User: The target is Immunoglobulin super DCC subclass member, from Perkinsus olseni.

Target sequence: MYFFVNALVIALVAANNACNDVDKNTINGQLFPGYLWHCSKDALLAPKKLIPKCLEEGCGLTDKCAQCFGDFGQCGLSCVEQCLVKPSDPACKACMDKNNCNAPLLTCTGLSQIMPAPTKVSMQCK

Starting antibody Fv: VH: QVQLVQSGAEVKKPGASVKVSCKAFGYTFTVGSMHWVRQAPGQGLEWVGWIMIEYGLTNYAQKFQGRVTMTRDTSISTAYMELSRLRSDDTAVYYCAREDEDLVAFDIWGQGTMVTVSS VL: DIQMTQSPSSVSASVGDRVTIACRASESSSYALNWYQQRPGKAPQLLIYAADTLHSGVPSRFSGSGSGTDFTLTINSLQPEDFATYYCQQGKGLRFTFGGGTKLEIK

The two are predicted to dock like this:
Amino acid sequence: MYFFVNALVIALVAANNACNDVDKNTINGQLFPGYLWHCSKDALLAPKKLIPKCLEEGCGLTDKCAQCFGDFGQCGLSCVEQCLVKPSDPACKACMDKNNCNAPLLTCTGLSQIMPAPTKVSMQCK
Amino acid sequence: QVQLVQSGAEVKKPGASVKVSCKAFGYTFTVGSMHWVRQAPGQGLEWVGWIMIEYGLTNYAQKFQGRVTMTRDTSISTAYMELSRLRSDDTAVYYCAREDEDLVAFDIWGQGTMVTVSS
Amino acid sequence: DIQMTQSPSSVSASVGDRVTIACRASESSSYALNWYQQRPGKAPQLLIYAADTLHSGVPSRFSGSGSGTDFTLTINSLQPEDFATYYCQQGKGLRFTFGGGTKLEIK
């Protein structure tokens, strides 16, 4: 019982860890938060569909990794008034936490912590 | 049948305002966004702005900022565009168009509303 | 703002001809590039979305191609009902721009 349960849990977690080491290096780069903000503005009317395409094109993220951010952006639509213009505003973080947008992103990507909120938009991912 | 039906033609004097309506049929009105696009006689298409129907958030082309207001009434599945301080170069056909979030394109258009601004 | 340059502004062709219309964008994005057809006196209709994908019910003689900043619409075996004005369009959430249009006249 113990070994089967642990193996099943590990397999489910591995299936949700969608970002590889190259993806994670890109996401941890200094410009990524500002580029994600750029993608989120460009994809505002279709975040689940278009954020992944923007990140694939500009950052070279793998598709499954990029889709984690599409889901994150879709969740964030409930917070567009707090987050769109100033993602570093404490009201943005409070809204995203209230809507439980951050924890699923960590599970999907396999990141250990959420990227810092950007203070300026970047037109470059790297 | 999915369709958008707009209000009838309007004739206005310079300085007045016009409010055009766009009623949606055959789909969940609150899903997605509504765009407004105008076309002056003999000219091309010009994007005016959009409204996210569920949230009421709006965004307008810089040219129209301060003169256009887009609203909706979800109880009657109707979007509105109001243009104020009209001038003769606002004479155009005004279209509403739905943006489908899966296609990311304007897949359904209203029939257009002619607005004529003349003294 | 996105700048969209569409060429030619007009073209005259015969039934059965192949016609190519070009669109150049100031910003790169194939995933948000669309083509519309407008017949005289009618509202525009979606032809192609995401640069190369035919909308439902659009005849297979229409095709789109391109990526980055350069895109084309091709009409193979032109038909009389294809007499219309064609517009490319790019949208990026907060910014939407149409090309200047291409009027296709059937000889």

Expert: Every structure and effect described here comes from a computed prediction of the interface, not from measurement.

User: Numbering each chain sequentially, what happens with isoleucine in place of light Ser30 and phenylalanine in place of light Tyr31?

Expert: Predicted affinity increases, making this the running best. In CDR-L1, serine only grazes target Glu57, whereas isoleucine nestles against target Asp42, Ala43, Lys53 and Cys54, with a backbone hydrogen bond to Lys53. Phenylalanine keeps only tyrosine's contact with target Leu50. The new nonpolar packing may help, though this design cannot separate the swaps.

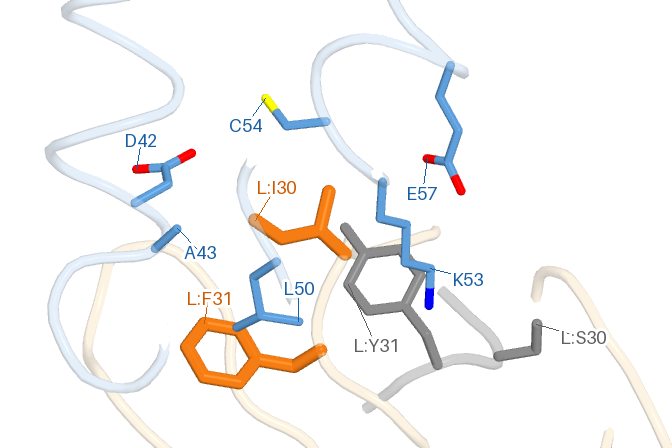
Light Ile30 and Phe31 (orange) replace serine and tyrosine (gray, overlaid) near target Asp42, Leu50 and Lys53 (blue). Dashes in these pictures mark polar contacts in a single prediction; the text counts only contacts that most of the models share.

User: What about leucine in place of heavy Val104?

Expert: Predicted binding is weaker, so valine stays. This CDR-H3 residue touches target Lys49 and Leu50, and leucine adds Ala46. However, heavy Glu101 loses that same alanine, and heavy Tyr55 loses its hydrogen bond to target Leu77, suggesting that extra bulk shifts the fit.

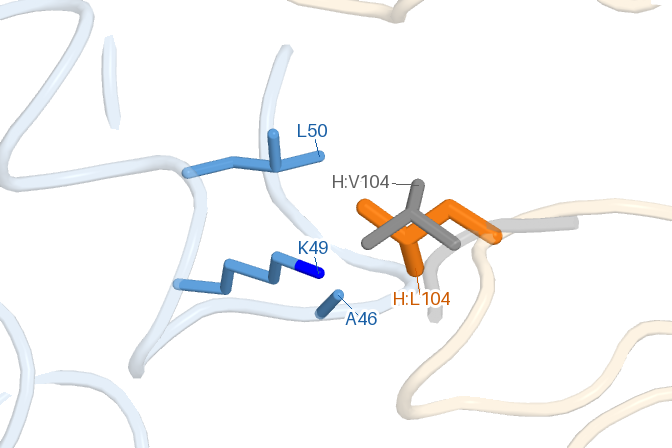
Leucine replaces heavy Val104 beside target Ala46, Lys49 and Leu50.

User: And tryptophan in place of heavy Val104, with histidine in place of light Gly93?

Expert: The predicted loss is large. Valine rests against target Lys49 and Leu50, and the CDR-L3 glycine brushes target Asp42. Both replacements are bulkier, so crowding is plausible, but the complex is too uncertain for its contacts to be read.

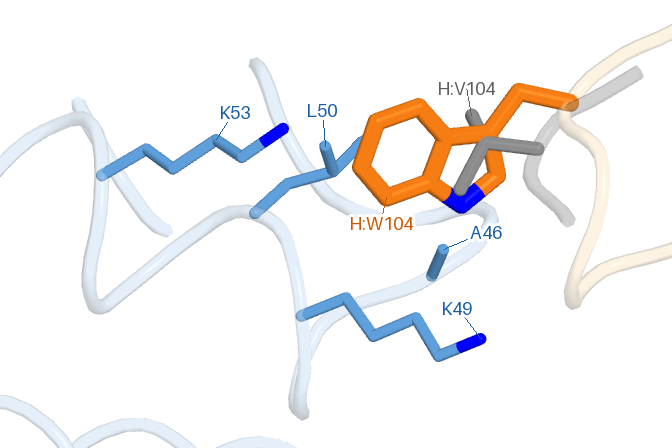
Tryptophan replaces heavy Val104 near target Ala46, Lys49, Leu50 and Lys53.

User: How about asparagine in place of heavy Leu57 and serine in place of light Ile30?

Expert: Predicted affinity decreases sharply. In CDR-H2, leucine lies against target Val80, which asparagine hardly reaches, while serine holds none of isoleucine's contacts. Both swaps trade nonpolar packing for a polar group, and either could be responsible.

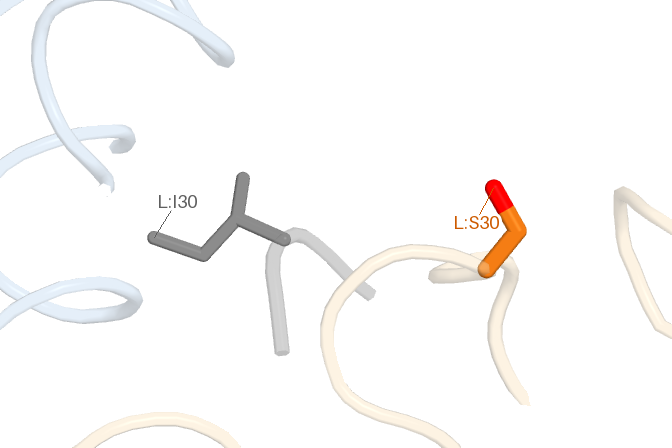
Serine replaces light Ile30, with the old binder overlaid and no target residue close enough to draw.

User: What does threonine in place of heavy Val31 do?

Expert: Predicted binding is essentially unchanged, and valine stays. Neither residue at this CDR-H1 position makes lasting contact with the target.

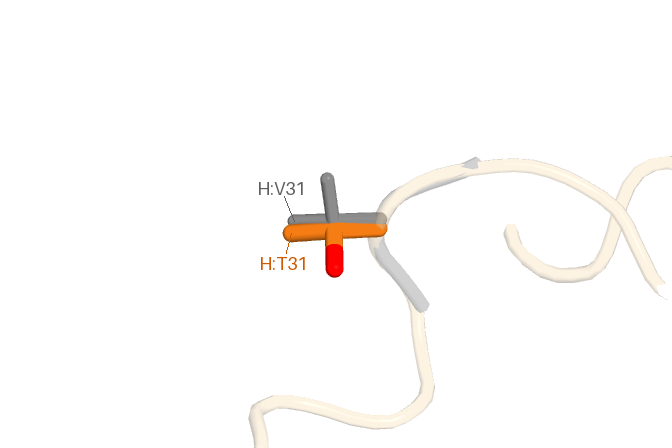
Threonine replaces heavy Val31, with no target residue close enough to draw.

User: And valine in place of light Ile30?

Expert: Predicted binding is much weaker. Valine is one carbon shorter and might fill the space among target Asp42, Ala43, Lys53 and Cys54 less well. This design cannot be placed reliably, however, so contacts do not explain the size of the drop.

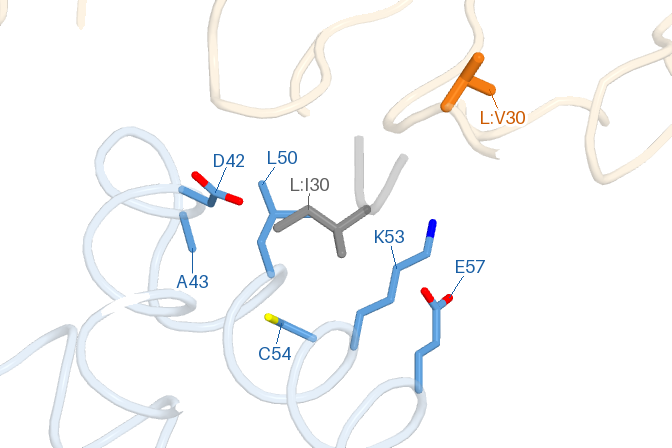
Valine replaces light Ile30, overlaid on the earlier pose near target Asp42, Ala43, Lys53 and Cys54.

User: What comes of proline in place of light Ala32?

Expert: It brings a predicted gain and joins the running best. Alanine skims target Lys53 and proline skims target Leu50, which light Ile30 now also reaches. Proline restricts the backbone and may hold CDR-L1 in a useful shape, although heavy Glu101 and Asp102 lose contacts.

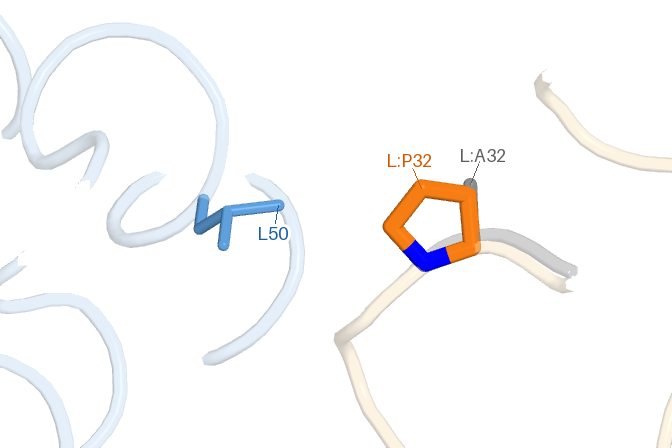
Proline replaces light Ala32 near target Leu50.

User: With that proline present, what about serine in place of light Ile30?

Expert: Predicted affinity decreases. Serine keeps the backbone hydrogen bond to target Lys53 and adds a bond to target Glu57, but gives up isoleucine's broad packing. The polar contact apparently cannot compensate.

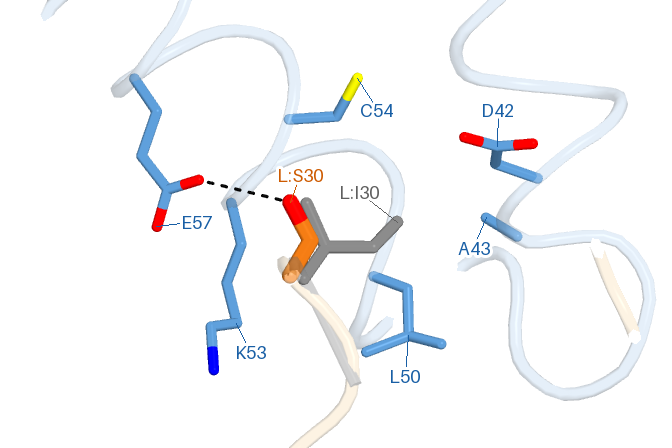
Serine replaces light Ile30 near target Leu50, Lys53, Cys54 and Glu57.

User: And methionine in place of heavy Val104?

Expert: The result is a predicted loss. Valine here touches target Ala46 and Lys49, and methionine adds Leu50, while heavy Asp102 regains a backbone hydrogen bond to target Lys49. These contacts do not explain the loss.

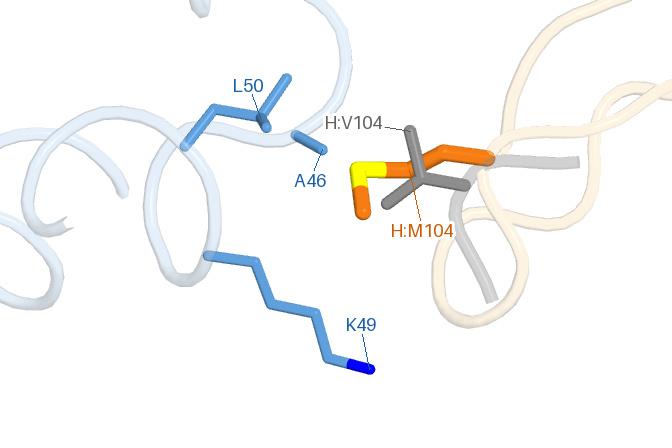
Methionine replaces heavy Val104 beside target Ala46, Lys49 and Leu50.

User: How about phenylalanine in place of heavy Glu99 and tyrosine in place of light Phe31?

Expert: Predicted binding is stronger, and both swaps enter the running best. In CDR-H3, phenylalanine meets target Leu45 as glutamate does, but a nonpolar ring should suit leucine better than a charge. The restored tyrosine keeps target Leu50 and adds packing against target Asp42, plus a hydrogen bond to its backbone. Heavy Glu101 also bonds to target Gln74. Either swap, or both, could account for the gain.

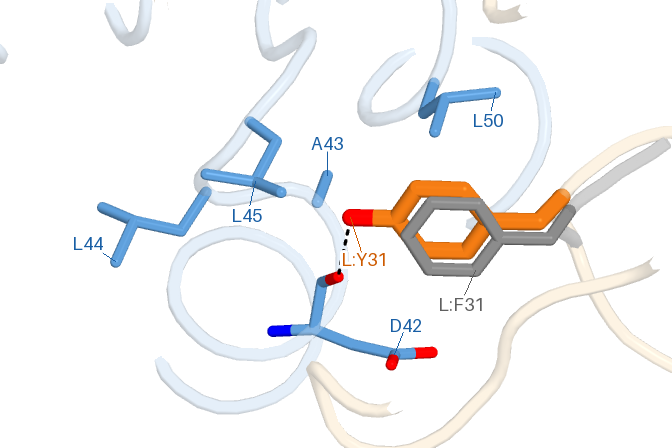
Tyrosine replaces light Phe31 near target Asp42, Leu45 and Leu50.

User: What about alanine in place of light Pro32 and threonine in place of light Phe96?

Expert: Together they give a predicted loss. Alanine lacks proline's faint contact with target Leu50, and threonine in CDR-L3 loses the ring's contact with target Leu45. Heavy Met52 also leaves that leucine, so uncovering it may matter, as may a looser CDR-L1.

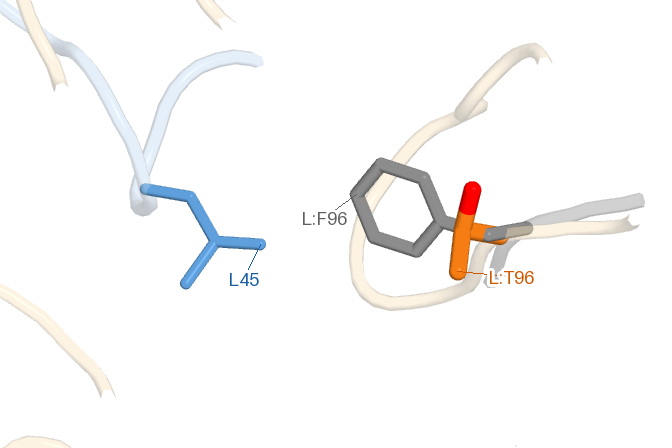
Threonine replaces light Phe96 near target Leu45.

User: And glycine in place of light Ile30?

Expert: Predicted binding is weaker. Lacking a side chain, glycine only grazes target Lys53 and Glu57, and light Tyr31 loses its hydrogen bond. A new salt bridge between light Lys92 and target Asp42 seems insufficient to replace isoleucine's packing.

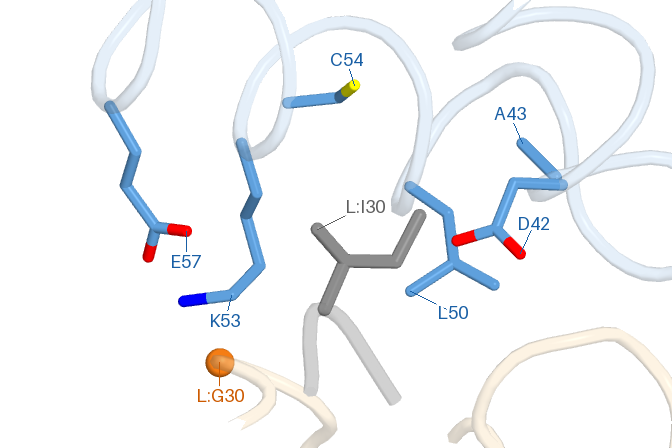
Glycine replaces light Ile30 near target Asp42, Lys53 and Glu57.

User: On the current running best, what does leucine in place of heavy Val104 do?

Expert: Predicted affinity stays about level, and valine remains. Leucine keeps target Lys49 and Leu50 but loses Ala46. Elsewhere, heavy Met52 gains target Leu77, while heavy Tyr55 and Glu101 lose hydrogen bonds. The earlier cost of this swap apparently depends on the surrounding residues.

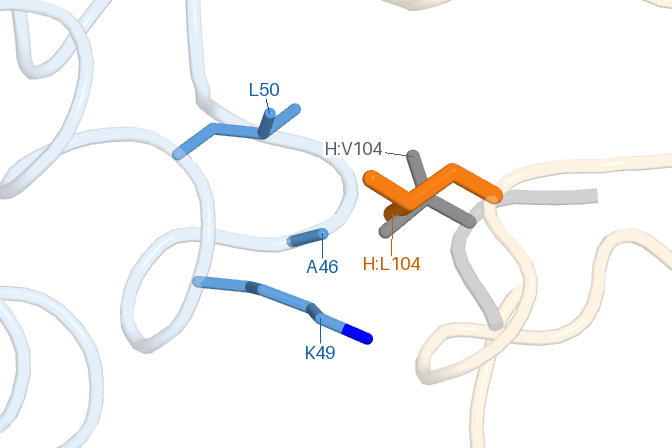
Leucine replaces heavy Val104 near target Ala46, Lys49 and Leu50.

User: How about asparagine in place of heavy Met52 and serine in place of light Ile30?

Expert: This design shows a large predicted loss. Methionine in CDR-H2 covers target Leu44 and Leu45, whereas asparagine holds neither, and serine makes only glancing contacts. Serine alone costs less in an earlier design, suggesting that removing methionine adds to the damage.

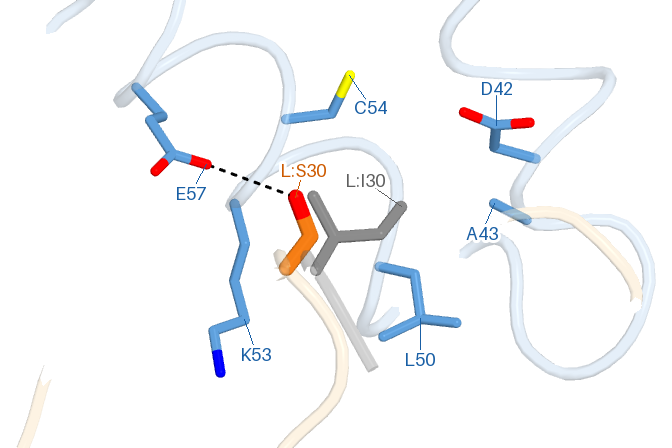
Serine replaces light Ile30 beside target Leu50, Lys53, Cys54 and Glu57.

User: And lysine in place of light Leu33, with serine in place of light Lys92?

Expert: Predicted binding holds steady, and neither swap is kept. Light position 33 has no stable target contact either way, and serine, like Lys92, merely brushes target Asp42.

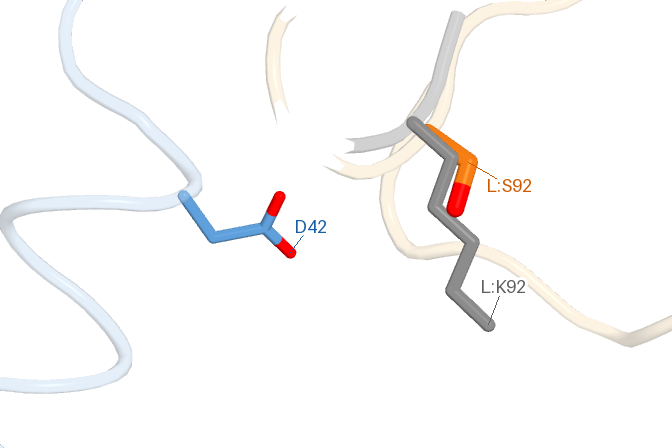
Serine replaces light Lys92 near target Asp42.

User: What about serine in place of light Ile30 and leucine in place of light Pro32?

Expert: Predicted affinity decreases. Serine touches target Lys53 and Cys54 and bonds to Glu57, but loses Asp42, Ala43 and Leu50. Leucine trades proline's faint contact with target Leu50 for packing against target Lys53, which apparently does not make up the difference.

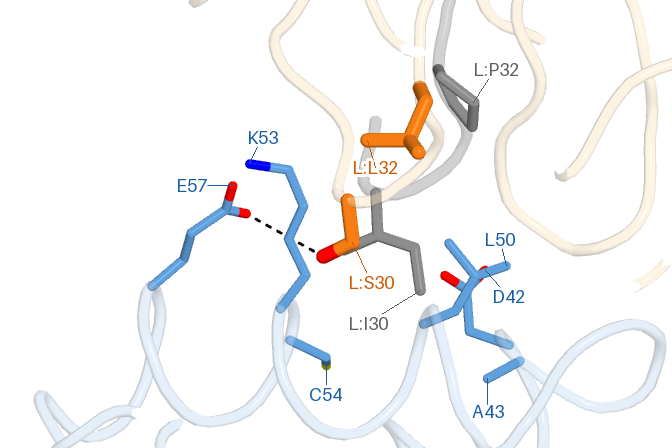
Serine and leucine replace light Ile30 and Pro32 near target Leu50, Lys53, Cys54 and Glu57.

User: Which design is best overall?

Expert: It carries isoleucine in place of light Ser30, proline in place of light Ala32 and phenylalanine in place of heavy Glu99, with light Tyr31 restored. Its predicted binding is much stronger than the starting design's, and its interface is modelled with confidence.

Final sequence: VH: QVQLVQSGAEVKKPGASVKVSCKAFGYTFTVGSMHWVRQAPGQGLEWVGWIMIEYGLTNYAQKFQGRVTMTRDTSISTAYMELSRLRSDDTAVYYCARFDEDLVAFDIWGQGTMVTVSS VL: DIQMTQSPSSVSASVGDRVTIACRASESSIYPLNWYQQRPGKAPQLLIYAADTLHSGVPSRFSGSGSGTDFTLTINSLQPEDFATYYCQQGKGLRFTFGGGTKLEIK

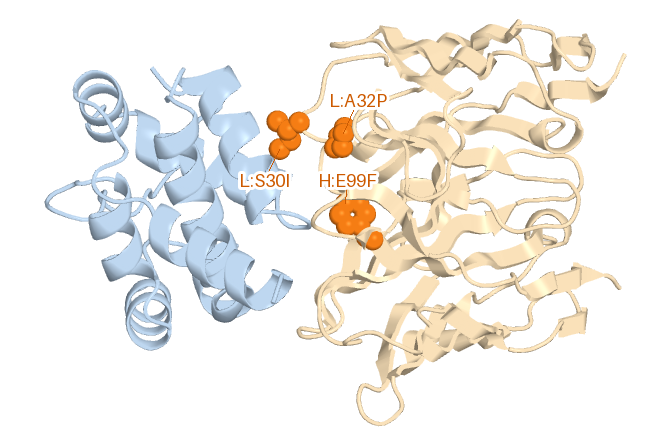
The final complex shows the target in pale blue, the binder in pale orange and side chains differing from the start as orange spheres.

User: What does this target want from a binder?

Expert: The predictions favor nonpolar packing supported by hydrogen bonds. Light position 30 suits isoleucine, spanning target Asp42, Ala43, Leu50, Lys53 and Cys54, with light Tyr31 and Pro32 alongside. Target Leu45 is surrounded by large hydrophobic side chains from heavy Trp50, Met52 and Phe99 and light Phe96, although their individual contributions are not isolated. Heavy Tyr55 bonds to the backbone of target Leu77 and Ser78, and compact valine is never bettered at heavy position 104.

The predictions argue against serine, glycine or even valine at light position 30 and, more tentatively, against extra bulk at heavy position 104 or polar replacements facing target Leu45 and Val80. An added contact alone does not ensure a predicted gain.